The target is the autoproteolytic subunit of bacterial translesion error-prone DNA polymerase V.

Target sequence: MKNKIKSDGSITAIYKVSTESKLSRPLLGTKVPAGFPSPASDYLEGTLDLNKYLIAHPASTFFMRVGGDSMIGAGIYPEDIVIVDRSLEATNNKIIVAVYDGELTLKRLRIENDKYYLVSENDSYPVIEVNKELDFFVWGIVTFVIHQV

Starting minibinder sequence: GLNRFIMERLRRRIREKFPGTDNETDLMTYADAVDEALERGMYELAEKVYNRVLEMIEEFKARQ

Predicted starting complex, target first:
Amino acid sequence: MKNKIKSDGSITAIYKVSTESKLSRPLLGTKVPAGFPSPASDYLEGTLDLNKYLIAHPASTFFMRVGGDSMIGAGIYPEDIVIVDRSLEATNNKIIVAVYDGELTLKRLRIENDKYYLVSENDSYPVIEVNKELDFFVWGIVTFVIHQV
Amino acid sequence: GLNRFIMERLRRRIREKFPGTDNETDLMTYADAVDEALERGMYELAEKVYNRVLEMIEEFKARQ
């Protein structure tokens, strides 16, 4: 059982990214026109390296475990992993990890008329108005959700 | 108030008590957030995060 980090329950674990594994796969160079049947091998485009695809900036990227239901309206569920990139600029409507009231919390950032709001994607949670110079800062931007089915 | 000396002592305490563990990663993440709040001039927020780190240290020690 892992110790609890200081969060509003939306984040329960933090992991650093490892980028030392690589896999190479065949390159597929031709796209199939709509309506044509073809063997997949004839139209294979490149390999997909998940580290490169998911992790644009390894030194600034973390994985975090989602603990609560505050973001279910955005398709982020308890026990999901979110990928958080600290090198990205926060803009309106981004899903973020914020430092607020001394804790890490998962929120959608809303910016309207130079006012800032931390919004849960669940109507059971209050919208929090914040001052970007005093009350909070964006720790990182959520770029992907990994949901195990 | 918080300063570099206080934060260096905090980080040394974390490394000594929780070397190479998930707990060290958690605590260092929050210590980094204190430093970032200080760099942004958000001194009240920095104090709140710092106090959370101290709470986490005591809670983590109790569970070891």

All structures and effects on binding described here are computed predictions, not laboratory measurements.

With threonine in place of Asp22, in helix 2, the binder is predicted to hold the target about as tightly as the start. Aspartate only grazes target Lys2, and threonine finds no lasting partner, so there seems little to lose. Binder Thr25 picks up target Ile14, but the start remains the best design so far.

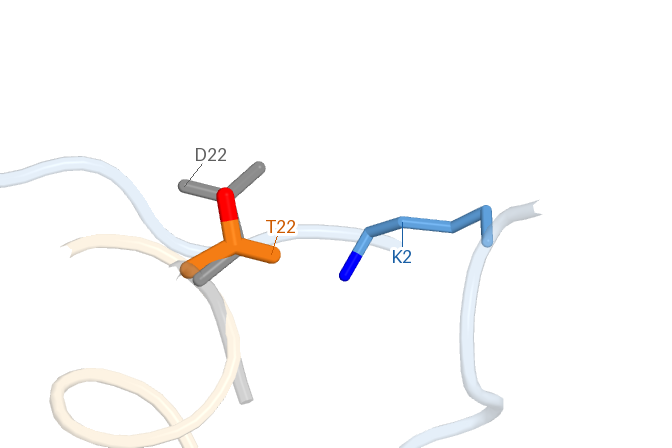
Threonine (orange) in place of Asp22 (gray), with target Lys2 (blue). Throughout, dashed lines are the polar contacts of just the one model drawn; the text follows the consensus of the predictions, so the two can differ.

The next variant has histidine in place of Arg52, in helix 3, and is modelled as neither stronger nor weaker. Arginine forms salt bridges with target Asp101 and Glu103, whereas histidine makes no steady contact. The binder also sits differently, and the contacts do not explain the tie. Arg52 stays.

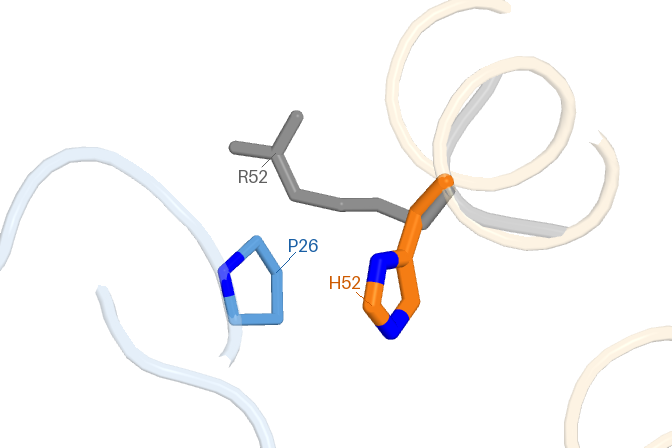
Histidine in place of Arg52, with target Pro26 and the old binder overlaid on the new pose.

This step evaluates asparagine in place of Val49, and the result is a far looser predicted binder. Valine, in helix 3, rests against target Gly102, while the variant cannot be placed reliably. A polar amide probably suits this close fit poorly.

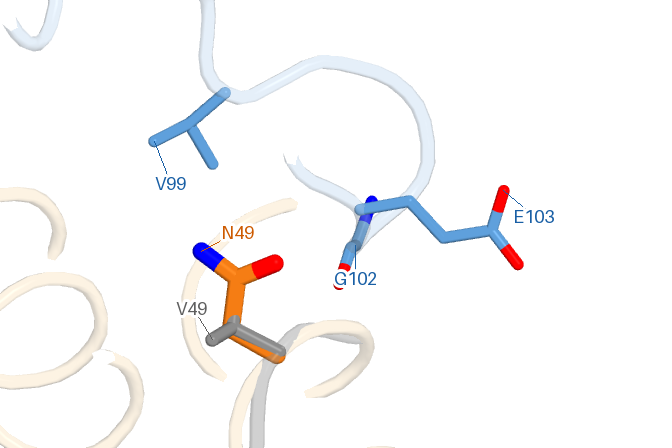
Asparagine in place of Val49, overlaid on the earlier pose with target Val99, Gly102 and Glu103.

Carrying lysine in place of Arg40, the binder forms a much weaker computed interaction. Arginine, in helix 2, lies against target Phe137, and with lysine no dependable arrangement emerges. Both are positive, so arginine's reach or its flat end, well suited to an aromatic ring, may be what matters.

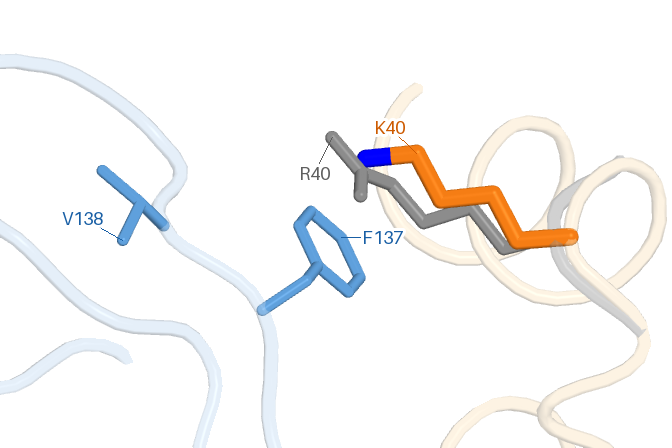
Lysine in place of Arg40, overlaid on the earlier pose with target Phe137 and Val138.

Valine in place of Ala31, together with glutamine in place of Met42, produces far looser predicted binding. Ala31, in helix 2, has no regular partner, while the loop residue Met42 touches target Glu133, Phe136 and Phe137. The variant's placement is uncertain, and this step cannot separate the two edits.

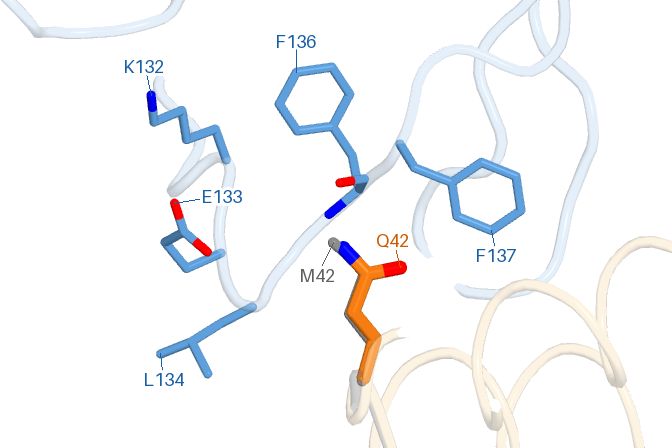
Glutamine in place of Met42, overlaid on the earlier pose with target Glu133, Phe136 and Phe137.

With alanine in place of Lys48, the binder is expected to hold the target much less tightly. Lysine, in helix 3, forms a salt bridge with Asp101 in a target loop. Alanine has neither the charge nor the length for this, and no convincing complex results.

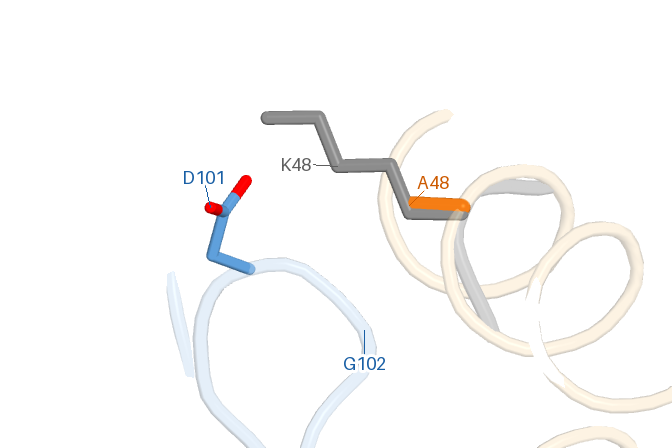
Alanine in place of Lys48, overlaid on the earlier pose with target Asp101 and Gly102.

A variant with glutamine in place of Lys48 is also modelled as far weaker than the start, and has no clear placement. Glutamine is long and polar but neutral, which suggests that target Asp101 needs a positive partner.

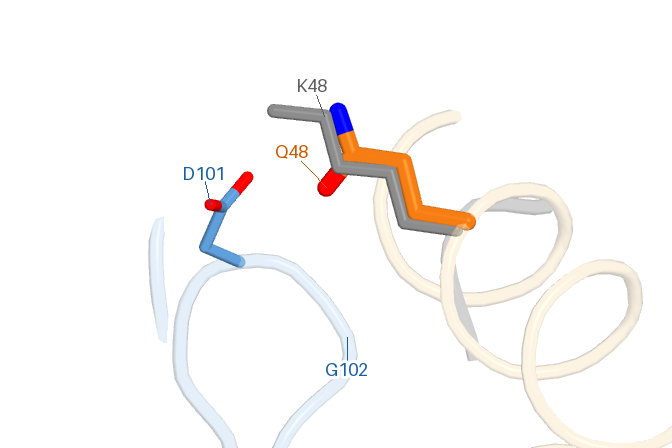
Glutamine in place of Lys48, overlaid on the earlier pose with target Asp101 and Gly102.

Next comes glutamate in place of Asp26, in helix 2, and the result is a tighter predicted binder. The side chain trades target Ile5 for Ile14, on a strand. Binder Asp22 and Thr25 gain target Tyr15, and binder Met42 gains target Leu134, though binder Arg63 loses its hydrogen bond to target Asn3. With charge unchanged, extra reach is the likely benefit. This becomes the best design so far.

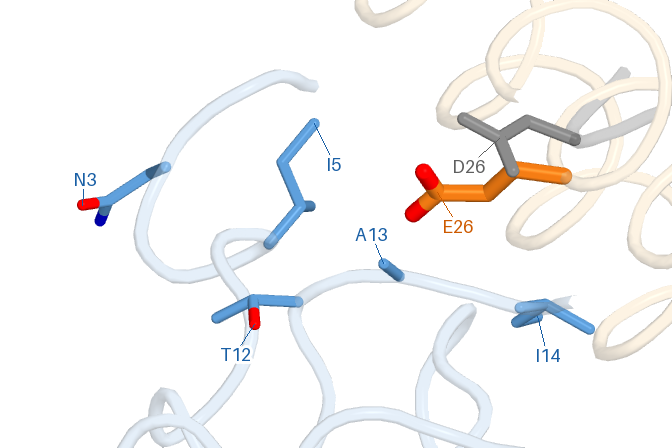
Glutamate in place of Asp26, with target Ile5, Thr12, Ala13 and Ile14.

Carrying glutamine in place of Met42, this design forms a far weaker computed interaction. Glutamine hydrogen-bonds to the backbone of target Lys132 and Phe136 but gives up methionine's packing against Phe136 and Phe137, and binder Thr25 leaves target Tyr15. In this background, the new bonds apparently do not repay the lost nonpolar contact.

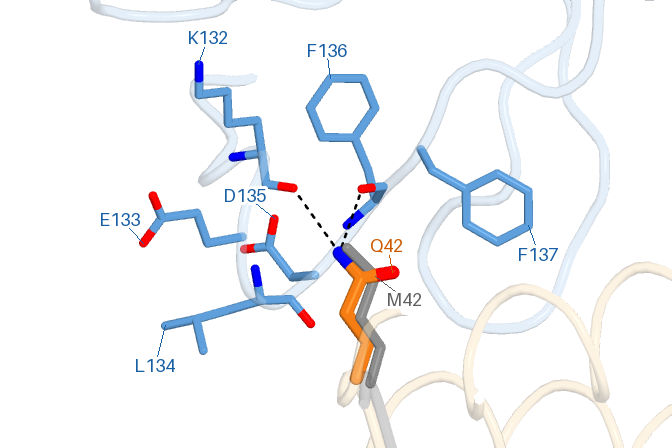
Glutamine in place of Met42, with target Lys132 through Phe137.

Leucine in place of Arg52 produces looser predicted binding than the best design so far. Arginine touches target Gly102 and pairs with Glu103. Leucine cannot form that salt bridge, and in a changed pose it meets target Tyr15, Lys16 and Phe62. Since histidine also moves the binder, arginine may help set its orientation.

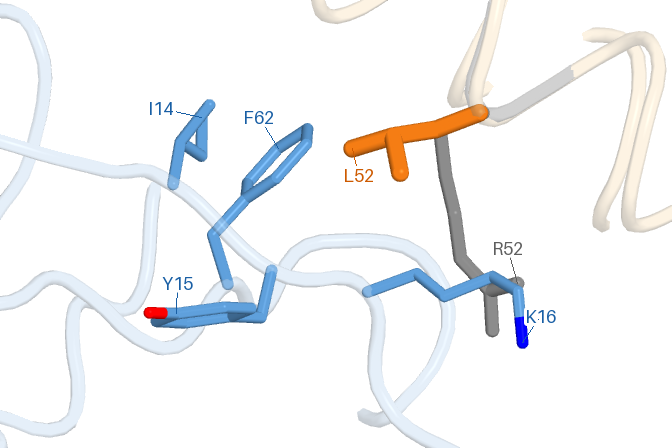
Leucine in place of Arg52, with target Tyr15, Lys16 and Phe62 and the old binder overlaid on the new pose.

With glutamine in place of Tyr30, the binder is predicted to hold far less tightly. In the best design so far, this helix 2 tyrosine lies against target Ile14, Glu103 and Leu104 and hydrogen-bonds to the Leu104 backbone. The variant has no reliable pose, perhaps because glutamine cannot replace the ring's broad surface.

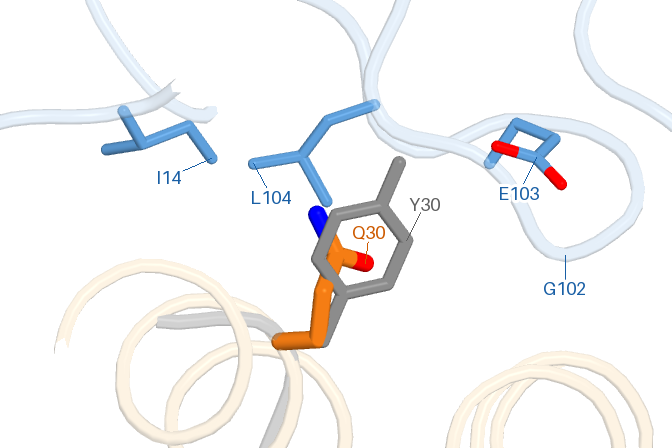
Glutamine in place of Tyr30, overlaid on the earlier pose with target Ile14, Glu103 and Leu104.

The variant with tryptophan in place of Thr29 and histidine in place of Met42 is modelled as much the weaker binder. Tryptophan, in helix 2, keeps target Ile14 and Trp139 and adds Phe62. Histidine bonds to the backbone of target Lys132 and Glu133 but leaves Phe136 and Phe137, and binder Thr25 loses target Tyr15. This resembles the Gln42 case, though either edit could be responsible.

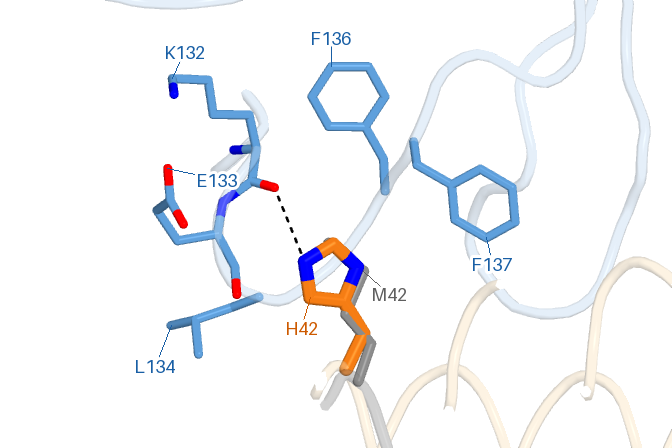
Histidine in place of Met42, with target Lys132, Glu133, Phe136 and Phe137.

This step tests glutamate in place of Thr25, and yields a far looser predicted binder. Threonine, in helix 2, sits against target Tyr15 and Lys16. Although glutamate might pair with that lysine, the complex is poorly defined. A longer, charged side chain may not fit against the strand.

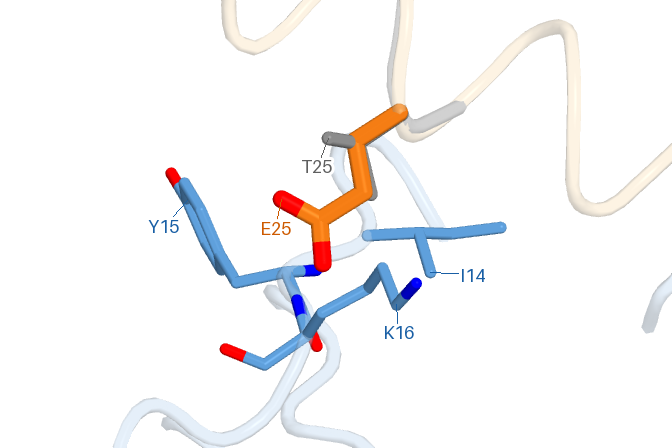
Glutamate in place of Thr25, overlaid on the earlier pose with target Ile14, Tyr15 and Lys16.

Carrying glutamate in place of Lys48, the binder forms a much weaker computed interaction. A negative charge now sits beside target Asp101, where the salt bridge was. Binder Glu26 and Leu45 lose target Ile14 and Tyr100, respectively, and gains such as a salt bridge from binder Asp32 to target Arg86 do not compensate. Like alanine and glutamine, this points to a need for positive charge.

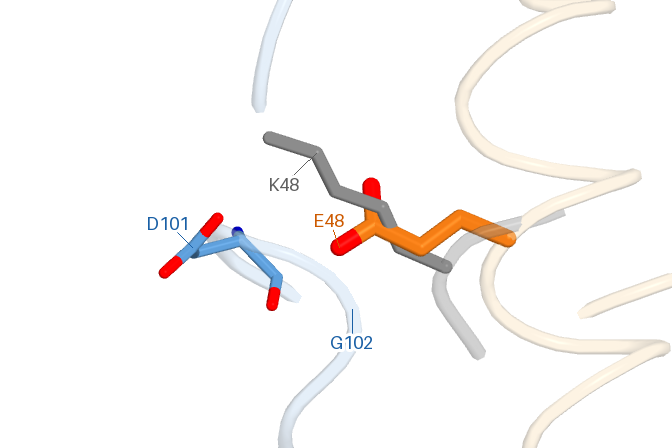
Glutamate in place of Lys48, with target Asp101 and Gly102.

Methionine in place of Glu26, together with glutamine in place of Met42, produces far tighter predicted binding, and both edits are carried forward. Where glutamate touches only target Ile14, methionine lies along Thr12, Ala13 and Ile14. Gln42 again bonds to the backbone of target Lys132 and Phe136, and binder Thr25 again loses target Tyr15. The earlier variant with Glu26 and Gln42 differs only at position 26, so methionine accounts for the reversal, probably by covering the strand with a flexible nonpolar chain. Whether Gln42 beats Met42 alongside it is untested.

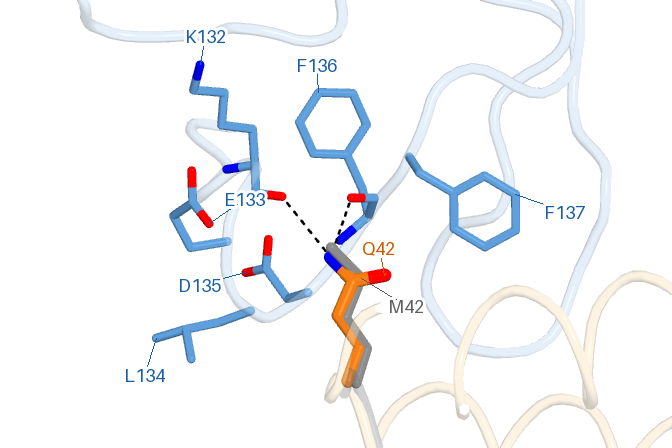
Glutamine in place of Met42, with target Lys132 through Phe137.

With leucine in place of Tyr30 and valine in place of Leu45, the binder is expected to hold less tightly than the best design so far. Leu30 still touches target Leu104 but loses Glu103 and the backbone hydrogen bond. In helix 3, Val45 keeps target Phe137 and adds Asp135, but gives up Val99, Tyr100 and Phe136. Either smaller side chain could explain the drop, which comes despite a restored salt bridge between binder Arg52 and target Glu103.

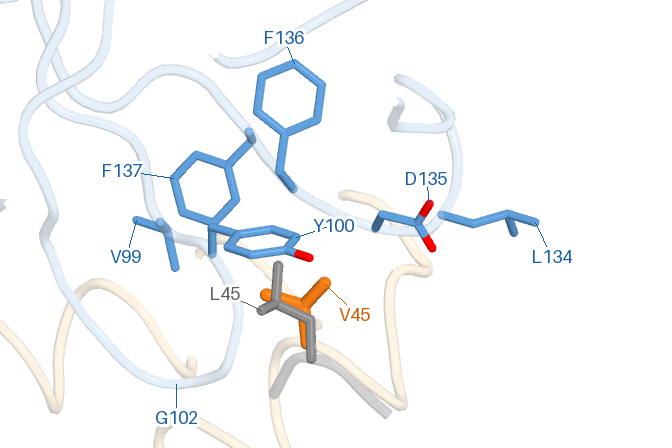
Valine in place of Leu45, with target Val99, Tyr100, Asp135, Phe136 and Phe137.

The variant with isoleucine in place of Gln42 and tyrosine in place of Leu45 is modelled as far weaker, with no trustworthy placement. Isoleucine's side chain cannot make glutamine's hydrogen bonds, and tyrosine may crowd leucine's site among target Val99, Tyr100, Phe136 and Phe137. Neither edit is tested alone.

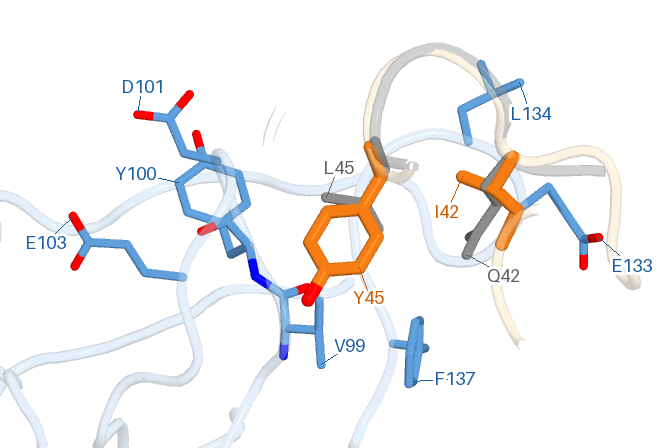
Isoleucine in place of Gln42 and tyrosine in place of Leu45, overlaid on the earlier pose with target Val99, Tyr100, Leu134 and Phe137.

The best design overall has methionine in place of Asp26 and glutamine in place of Met42. It is predicted to bind far more tightly than the start, with a confidently modelled interface.

Final sequence: GLNRFIMERLRRRIREKFPGTDNETMLMTYADAVDEALERGQYELAEKVYNRVLEMIEEFKARQ

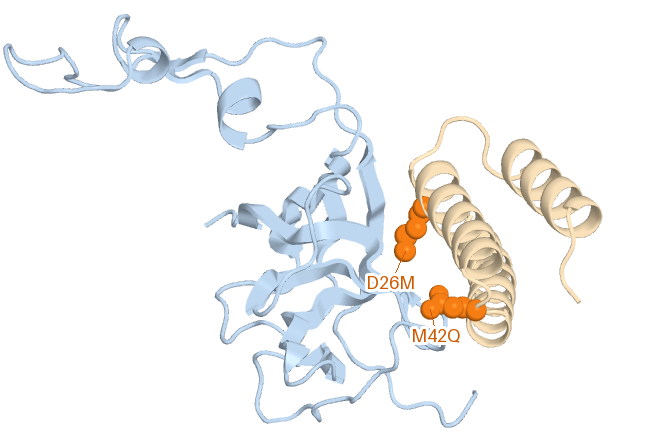
The final complex, with the target pale blue, the binder pale orange and side chains that differ from the start as orange spheres.

The predictions favor a binder that covers the target's nonpolar surfaces and pairs with nearby charges. On helix 2, that means a long nonpolar side chain at position 26 along target Thr12 to Ile14, tyrosine at 30 against target Leu104, and arginine at 40 against target Phe137. Binder Thr29 meets target Ile14 and Trp139, and binder Glu36 pairs with target Arg86, though neither is tested alone. On helix 3, the predictions favor a positive charge at 48 facing target Asp101, valine at 49 against target Gly102 and, less certainly, leucine at 45 and arginine at 52. In the binder's loop, glutamine at 42 is accepted alongside Met26 but costly alongside Glu26.

The binder edits to avoid are neutral or negative residues at 48, glutamate at 25, glutamine at 30, lysine at 40, asparagine at 49 and leucine at 52.